Designing a minibinder for a DinB family protein

The site on this DinB family protein from Bacteroidota poses a mixed chemical problem. Prolines and aromatic rings offer nonpolar surface, but they lie among glutamates, histidines and a lysine, which need water or polar partners. A binder has to cover the first kind of surface without stranding the second.

Target sequence: MLIDDFNDIIDYWIAGLNHYTFEQLSTKPSAESWSLGQLYMHLLENTDFYIDQIAICISNNDFLNEAAANHANEMFRNNEFPDQLIEGPPENAATPQPISKHQLQAALVSLKMKMNRTASLMAKSDFKGKTKHPGLNYFGAEDWLRFAEMHFRHHLRQKARIDIFLQQLTAND

Starting binder, a helical protein of 68 residues: ARRFFEDLYRAAERAGMPLAPRVEEVLEAMDRGRFTPEVMRRFKRYVARHAEEHNDPEIDAFVAQLWI

Predicted structure:
């Protein structure tokens, strides 16, 4: 089930927090790169937005005949985002750092619970509404949930690159 | 980040989009050394709330990067 795939990936990211100090989460590999903490905040804030979109989709039938952009449909068919390096994200320094490791962990657990409640509501709803993704045209409820899971998986490559950087800092000490 | 928003501004201005003044506000914040999470949060909220107003392939390509 799609919610099980989401739970698997978010649990991986939540468990990952146990491997980092707050100092490590806050460390940027370069001025042009996100810290791991910023990456976590990015995923948290975007997924919270996706949950809000699902809630709208299951509340009405607005835009039910609209379609996702062609390249979004390609992502869904491939079940992954394009392989692109995200070394210089547009937001960069404007992406917030977490306040603390504890707050970040609590927020991710809360996000997981919120998505699971949303998936239960999706299963009970007969509404097939859609909302517009800011750059990928119209998504239905299942599209938003799949997109959220794919988004977490997409950033595993960036997480791995930051992990290598952090290991190299420790090795050089 | 500045080049991204400069390119987005030019595309939005060419297309006559209401997004253009909002992008200009981000650029002005950068010029004043105030490119903060609050500035970006406000900009992204505007973009999400007004998604129907920027239905242009070039604009969509830029905007999608903020959610990936």
């Amino acid at each position: 089930m799609l919610i099980d795939d989401f739970n698997d990936i978010i649990d991986y990211w939540i468990a990952g927090l146990n491997h980092y100090t707050f100092e490590q989460l806050s460390t940027k590999p370069s001025a042009e790169s996100w810290s791991l903490g910023q990456l976590y905040m990015h995923l948290l804030e975007n997924t919270d937005f996706y949950i809000d979109q699902i809630a709208i989709c299951i509340s009405n039938n607005d835009f039910l005949n609209e379609a996702a952009a062609n390249h979004a449909n390609e992502m869904f068919r491939n079940n992954e985002f394009p392989d692109q390096l995200i070394e210089g994200p547009p937001e960069n320094a404007a992406t917030p750092q977490p306040i603390s490791k504890h707050q970040l962990q609590a927020a991710l657990v809360s996000l997981k619970m919120k998505m699971n409640r949303t998936a239960s509501l999706m299963a009970k709803s007969d509404f097939k509404g859609k909302t517009k993704h800011p750059g990928l045209n119209y998504f239905g409820a299942e599209d938003w949930l799949r997109f959220a899971e794919m988004h977490f998986r997409h950033h595993l490559r960036q997480k791995a690159r930051i992990d290598i950087f952090l290991q190299q800092l420790t090795a050089n000490d | 980040a500045r080049r991204f928003f400069e390119d987005l501004y030019r595309a939005a201005e060419r297309a006559g989009m209401p997004l253009a003044p909002r992008v200009e506000e981000v650029l002005e914040a950068m010029d004043r050394g105030r490119f903060t999470p609050e500035v970006m949060r406000r900009f992204k909220r505007y973009v999400a709330r007004h998604a129907e107003e920027h239905n242009d392939p070039e604009i969509d390509a830029f905007v999608a990067q903020l959610w990936i």

All complexes here are modeled, and all binding outcomes are predicted from them rather than measured. Each variant makes substitutions in the binder, building on the best design so far.

What happens with glutamine in place of Glu52 and glutamate in place of Trp67? Glu52, in helix 3, grazes target Phe63, Lys132 and Tyr138. Trp67, in the tail, rests on target Phe49 and Pro134, its backbone hydrogen-bonded to Tyr50. The variant ranks worse and is dropped. The model cannot place it reliably, perhaps because a carboxylate is a poor stand-in for a large ring on nonpolar surface.

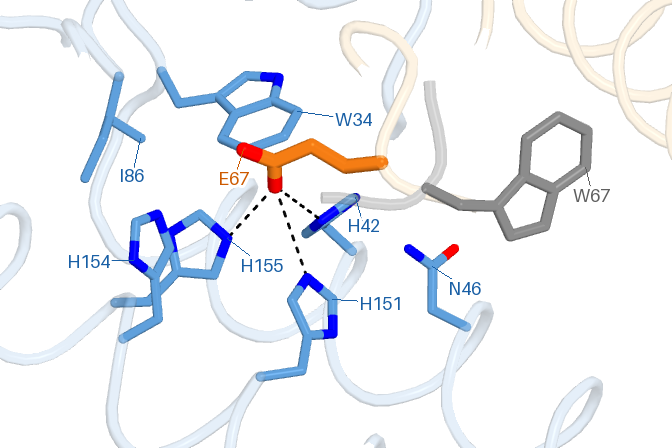
Glutamate (new side chain, orange) in place of Trp67 (old, gray), with target residues (blue) including His42, Asn46 and His151. Dashes in these pictures mark polar contacts in a single prediction; the text goes by what most predictions agree on, which may be fewer bonds.

How about tyrosine in place of Phe5 and leucine in place of Val63? Phe5, in helix 1, brushes target Pro90, while Val63, in helix 4, lies against target Pro134. The pair is predicted to improve binding and is carried forward. Tyr5 settles onto Pro90, Leu63 stays on Pro134, and binder Val47 and Glu52 gain contact with target Pro134 and Phe63, respectively. Slightly larger side chains may fit more snugly, though neither can be credited alone.

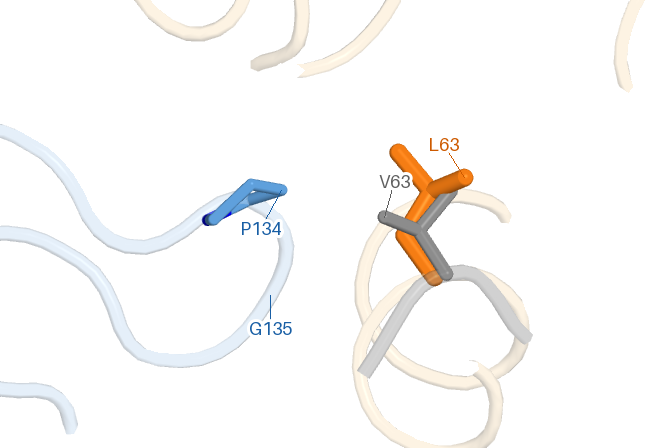
Leucine in place of Val63, with target Pro134 and Gly135.

What follows from isoleucine in place of Ala1 and methionine in place of Arg41? The N-terminal Ala1 touches target Pro90, and Arg41, in helix 3, forms a salt bridge with target Glu45. This variant is far less likely to bind, by the model, and is discarded. Both new residues keep those neighbors, and the binder's tail gains histidine contacts, but methionine cannot pair with a charge. The missing salt bridge is a plausible cause.

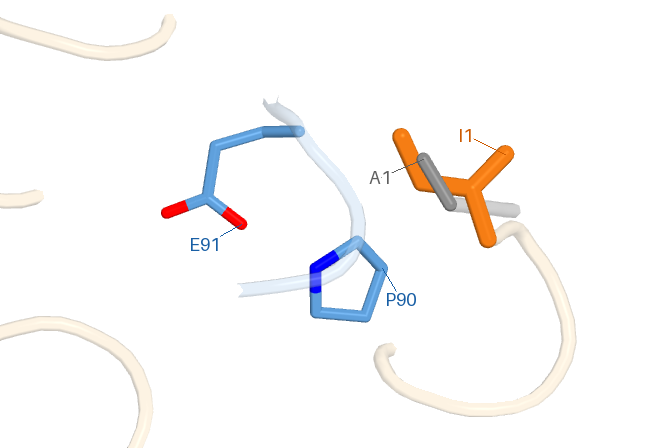
Isoleucine in place of Ala1, with target Pro90 and Glu91.

What does phenylalanine in place of Tyr5 do, alongside asparagine in place of Asp60? Tyr5 covers target Pro90, and Asp60, in helix 4, sits against target Gly135. The substitutions are predicted to diminish binding and are not kept. Phe5 only skims Pro90, while Asn60 still meets Gly135. Binder Glu52 leaves target Phe63, and binder Asn55 loses a hydrogen bond to target Lys132. Loosening in either region could be responsible.

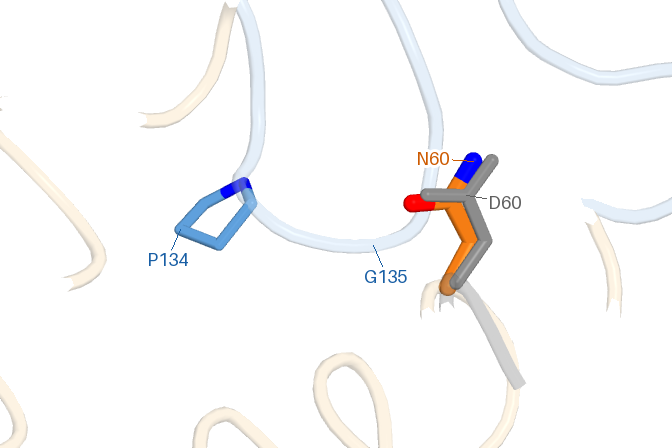
Asparagine in place of Asp60, with target Pro134 and Gly135.

What if phenylalanine in place of Tyr5 comes instead with glutamate in place of Lys44? Tyr5 rests on target Pro90, and Lys44, in helix 3, makes a salt bridge with target Glu91. The variant ranks far worse and is dropped. No dependable complex emerges. The charge reversal probably sets acid against acid, although losing the tyrosine may add to the cost.

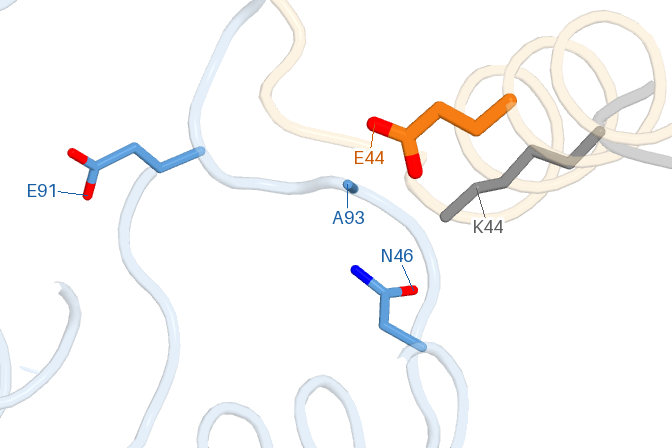
Glutamate in place of Lys44, with target Asn46, Glu91 and Ala93.

How does the binder fare with methionine in place of Pro37 and histidine in place of Trp67? Pro37, early in helix 3, contacts target Ala94 and Pro96, and Trp67 lies on target Pro134. Binding is predicted to be greatly impaired, so neither stays. Met37 spreads across target Ala93 to Pro96, His67 moves to target His42 and Leu85, and the binder shifts, taking its Phe4 and Tyr5 off target Pro90. Either original residue may help hold the binder in register.

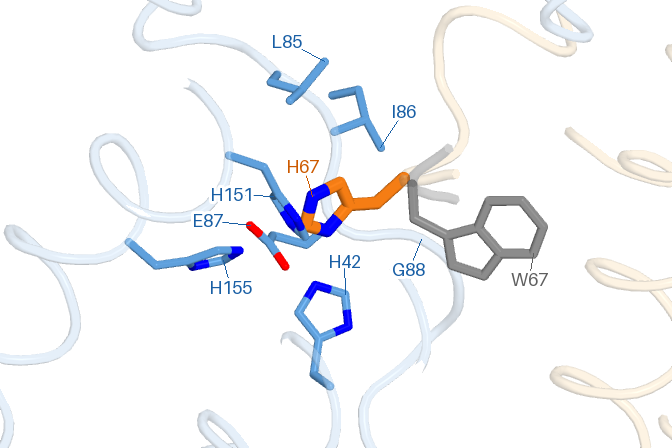
Histidine in place of Trp67, with target residues including His42, Leu85 and His151.

What comes of asparagine in place of Asp60 with arginine in place of Gln65? Both sit in helix 4, Asp60 against target Gly135 and Gln65 just reaching target Pro90. The variant ranks worse and is set aside. Asn60 keeps its contact and Arg65 grazes target Pro89, but binder Tyr5, Phe35 and Leu66 lose their packing at target Pro90 and Glu91. Asn60 features in another setback here, so the aspartate's charge may matter, though it is not tested alone.

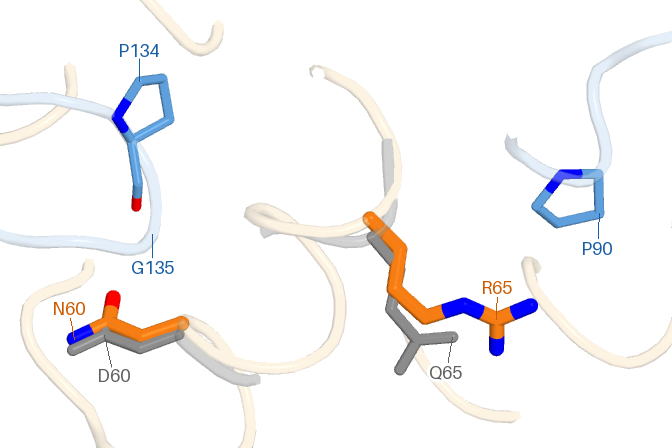
Arginine in place of Gln65 and asparagine in place of Asp60, with target Pro90, Pro134 and Gly135.

What about lysine in place of Phe4 and arginine in place of Glu52? Phe4, in helix 1, leans on target Pro90, and Glu52 on target Phe63. By the model, the variant is less likely to bind, and it is dropped. The new residues keep those partners, but the salt bridge from binder Lys44 to target Glu91 disappears, as does the hydrogen bond from binder Asn55 to target Lys132. Arginine may be unwelcome near that target lysine, and a flexible chain probably covers proline less well than a ring.

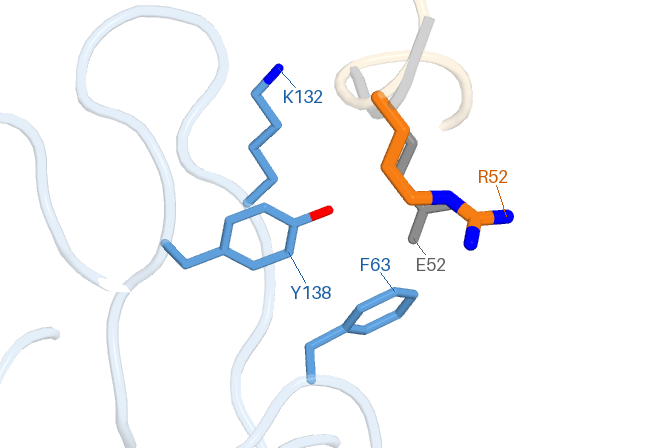
Arginine in place of Glu52, with target Phe63, Lys132 and Tyr138.

What results from valine in place of Ala1, leucine in place of Pro37 and valine in place of Ile68? Ala1 meets target Pro90, Pro37 meets target Ala94 and Pro96, and the C-terminal Ile68 lightly touches target Asn46 and Phe147. The combination ranks far worse and is abandoned. Its placement is too uncertain to show contacts. As with methionine at position 37, removing the rigid proline may disturb the start of helix 3.

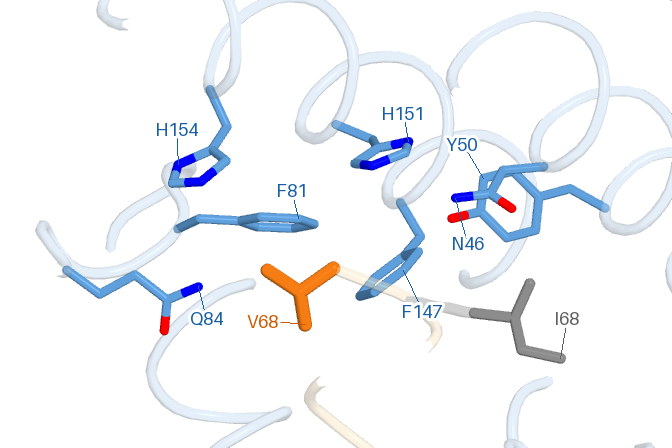
Valine in place of Ile68, laid onto the earlier design's pose, with target residues including Asn46, Phe81 and Phe147.

What is the effect of phenylalanine in place of Leu66 and methionine in place of Ile68? Leu66, ending helix 4, contacts target Pro90, while Ile68 only skims target Asn46 and Phe147. The pair is predicted to boost binding and joins the best design so far. Phe66 lies on target Pro89, and Met68 nestles against target Met75, Phe81 and Leu85. Their backbones hydrogen-bond to target Asn46 and His42, respectively. Unbranched methionine plausibly reaches nonpolar surface that isoleucine misses, though Phe66 may share the credit.

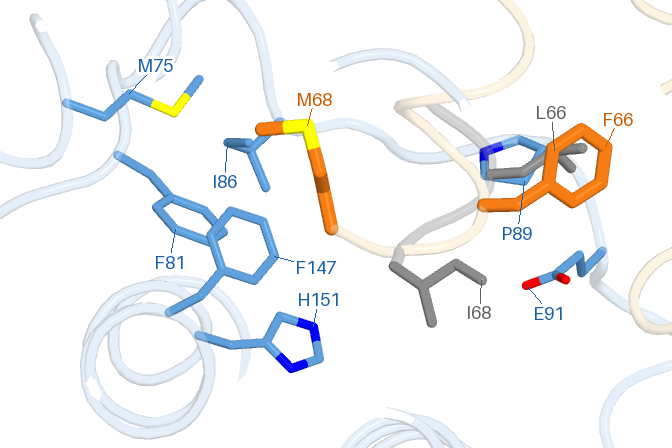
Methionine in place of Ile68 and phenylalanine in place of Leu66, the old binder laid onto the new pose, with target residues including Met75, Phe81 and Pro89.

How do tyrosine in place of Phe4, valine in place of Thr36 and arginine in place of Met68 perform? Phe4 covers target Pro89 and Pro90, the loop residue Thr36 brushes target Ala94, and Met68 occupies the patch around target Phe81. The model makes binding far less likely, and none is kept. There is no trustworthy complex to inspect, but burying arginine's charge in that greasy patch would probably be costly.

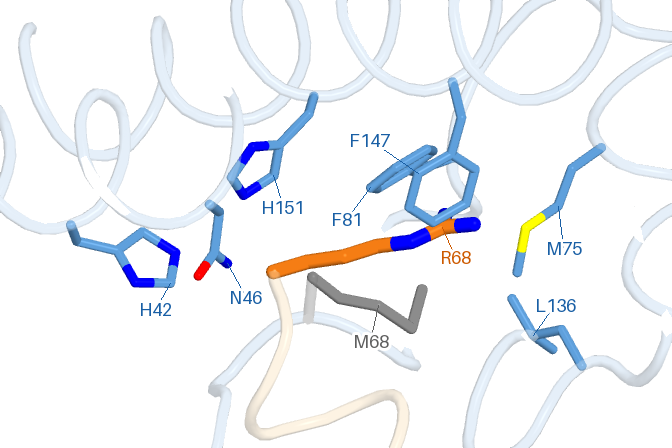
Arginine in place of Met68, laid onto the earlier design's pose, with target residues including His42, Met75 and Phe81.

What happens with serine in place of Ala1, valine in place of Ile59 and tyrosine in place of Phe62? Ala1 rests on target Pro90, while the other two, in helix 4, have no lasting contact with the target. The variant ranks better, and all three are carried forward. Ser1 eases off Pro90, binder Tyr5 gains a hydrogen bond to that proline's backbone, and binder Phe66 moves onto it from target Pro89. Val59 and Tyr62 remain off the interface, so any contribution from them is presumably indirect.

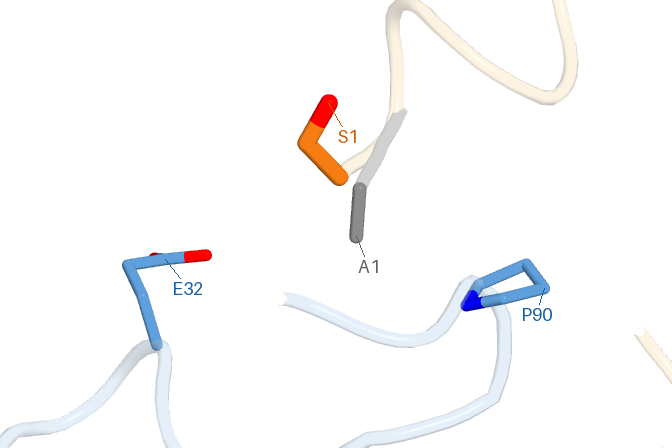
Serine in place of Ala1, with target Glu32 and Pro90.

What of aspartate in place of Asn55, glycine in place of Ala61 and phenylalanine in place of Trp67? The loop residue Asn55 grazes target Lys132 and Asn137, Ala61 in helix 4 has no regular target partner, and Trp67 spans target Phe49 and Pro134. The set is predicted to impair binding and is dropped. Asp55 still grazes Lys132, and Phe67 keeps the tryptophan's partners, but binder Phe66 loses its hydrogen bond to target Asn46. The smaller ring may seat the tail less securely.

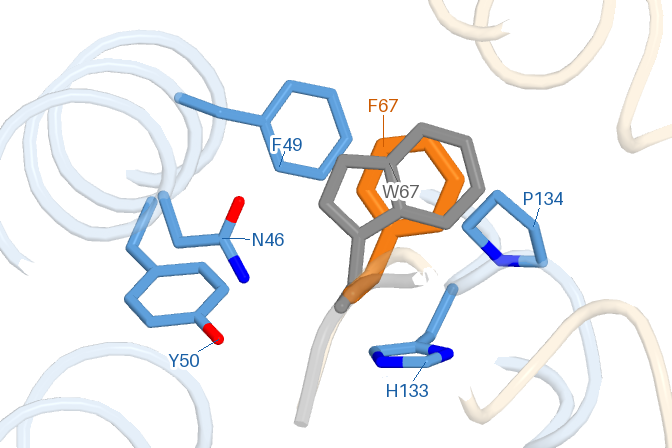
Phenylalanine in place of Trp67, with target residues including Phe49, His133 and Pro134.

Where do tyrosine in place of Phe4, glutamine in place of Arg41 and valine in place of Ala64 lead? Phe4 sits on target Pro90, and Arg41 now only brushes target Glu45. Ala64, in helix 4, fits against target Gly135 and Leu136 and shares a backbone hydrogen bond with Pro134. The variant ranks far worse and is discarded. Tyr4 slides to target Gly88 and Pro89, Gln41 makes only glancing contact, and both Val64 and binder Tyr5 lack the earlier hydrogen bonds to target backbone. Extra bulk at position 4 or 64 may spoil a close fit.

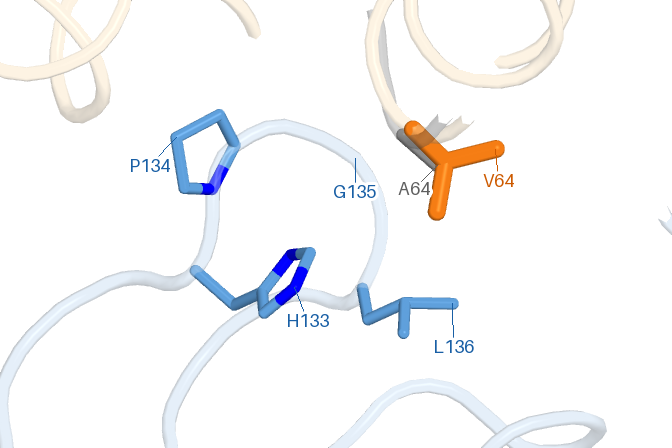
Valine in place of Ala64, with target His133, Pro134, Gly135 and Leu136.

What do aspartate in place of Asn55 and phenylalanine in place of Trp67 do when binder Ala61 is left alone? Again, Asn55 skims target Lys132 and Asn137, and Trp67 covers target Phe49 and Pro134. The pair is predicted to diminish binding sharply and is not kept. Asp55 drifts off the target. Phe67 still touches Phe49 and Pro134, but its backbone bond to target His133 is gone, as are the hydrogen bonds from binder Tyr5 and Ala64. Glycine therefore seems not to explain the earlier setback, leaving the smaller ring or the new charge.

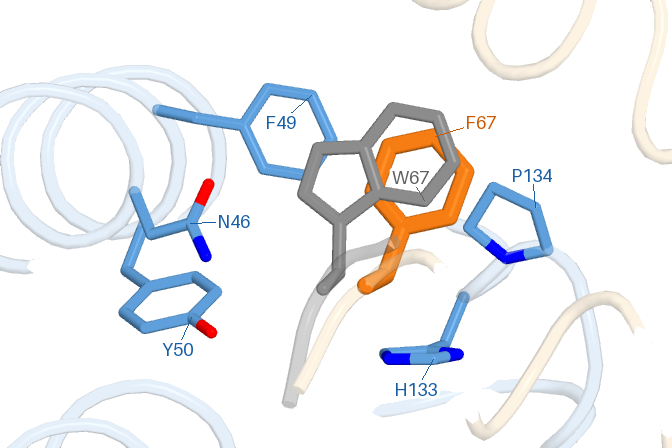
Phenylalanine in place of Trp67, with target residues including Phe49, Tyr50 and Pro134.

How does leucine in place of Met40 combine with aspartate in place of Asn55? Met40, in helix 3, lies against target Glu91 and Ala94, and Asn55 just reaches target Lys132 and Asn137. The variant ranks about the same, and the best design so far stands. Leu40 keeps both partners, and Asp55 still brushes Lys132. Unless their effects cancel, both are tolerated, which points to phenylalanine at position 67 as the likelier cost in the other Asp55 variants.

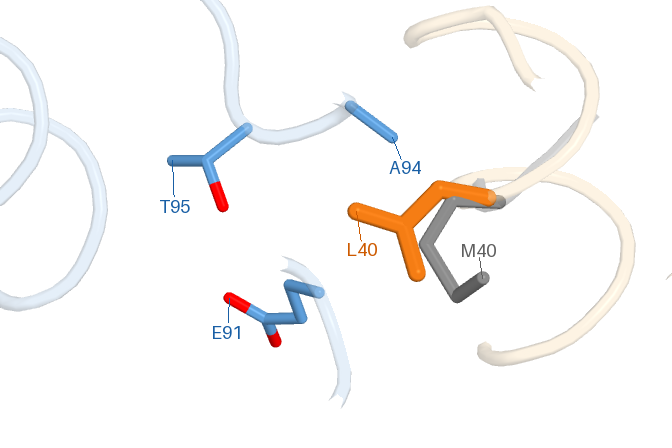
Leucine in place of Met40, with target Glu91, Ala94 and Thr95.

The best design overall carries Ser1, Tyr5, Val59, Tyr62, Leu63, Phe66 and Met68. It ranks far better than the start, and its interface is predicted with confidence.

Final sequence: SRRFYEDLYRAAERAGMPLAPRVEEVLEAMDRGRFTPEVMRRFKRYVARHAEEHNDPEVDAYLAQFWM

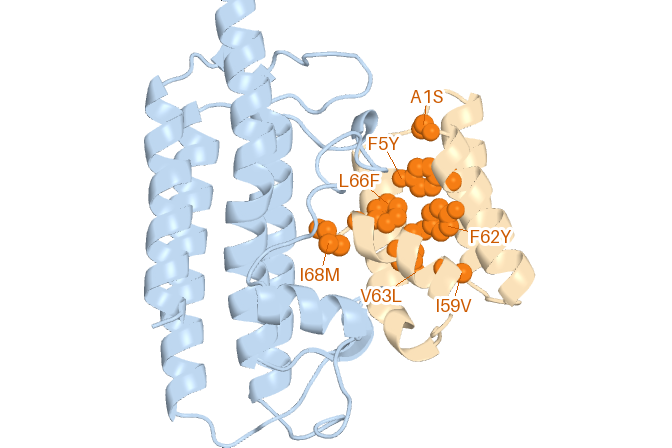
The whole final complex, with the target pale blue, the binder pale orange and side chains that differ from the start as orange spheres.

The predictions favor a binder that covers this target's prolines and nonpolar patches while keeping its polar links. Aromatic residues at binder positions 4, 5 and 66 surround target Pro90, with tyrosine at 5 also hydrogen-bonding to its backbone. In the tail, they favor tryptophan at 67 across target Phe49 and Pro134, and a flexible, nonpolar methionine at 68 against target Met75, Phe81 and Leu85. Helix 3 does best with proline at 37, methionine or leucine at 40, and lysine at 44 opposite target Glu91. In helix 4, Asp60 and the small Ala64 suit the target loop around Gly135.

The predictions disfavor reversing the charge at binder position 44 or 52, removing it at 41 or 60, introducing it at 4, 67 or 68, shrinking the ring at 67, and adding bulk at 4, 37 or 64. Because the substitutions come in groups, each of these preferences remains an inference.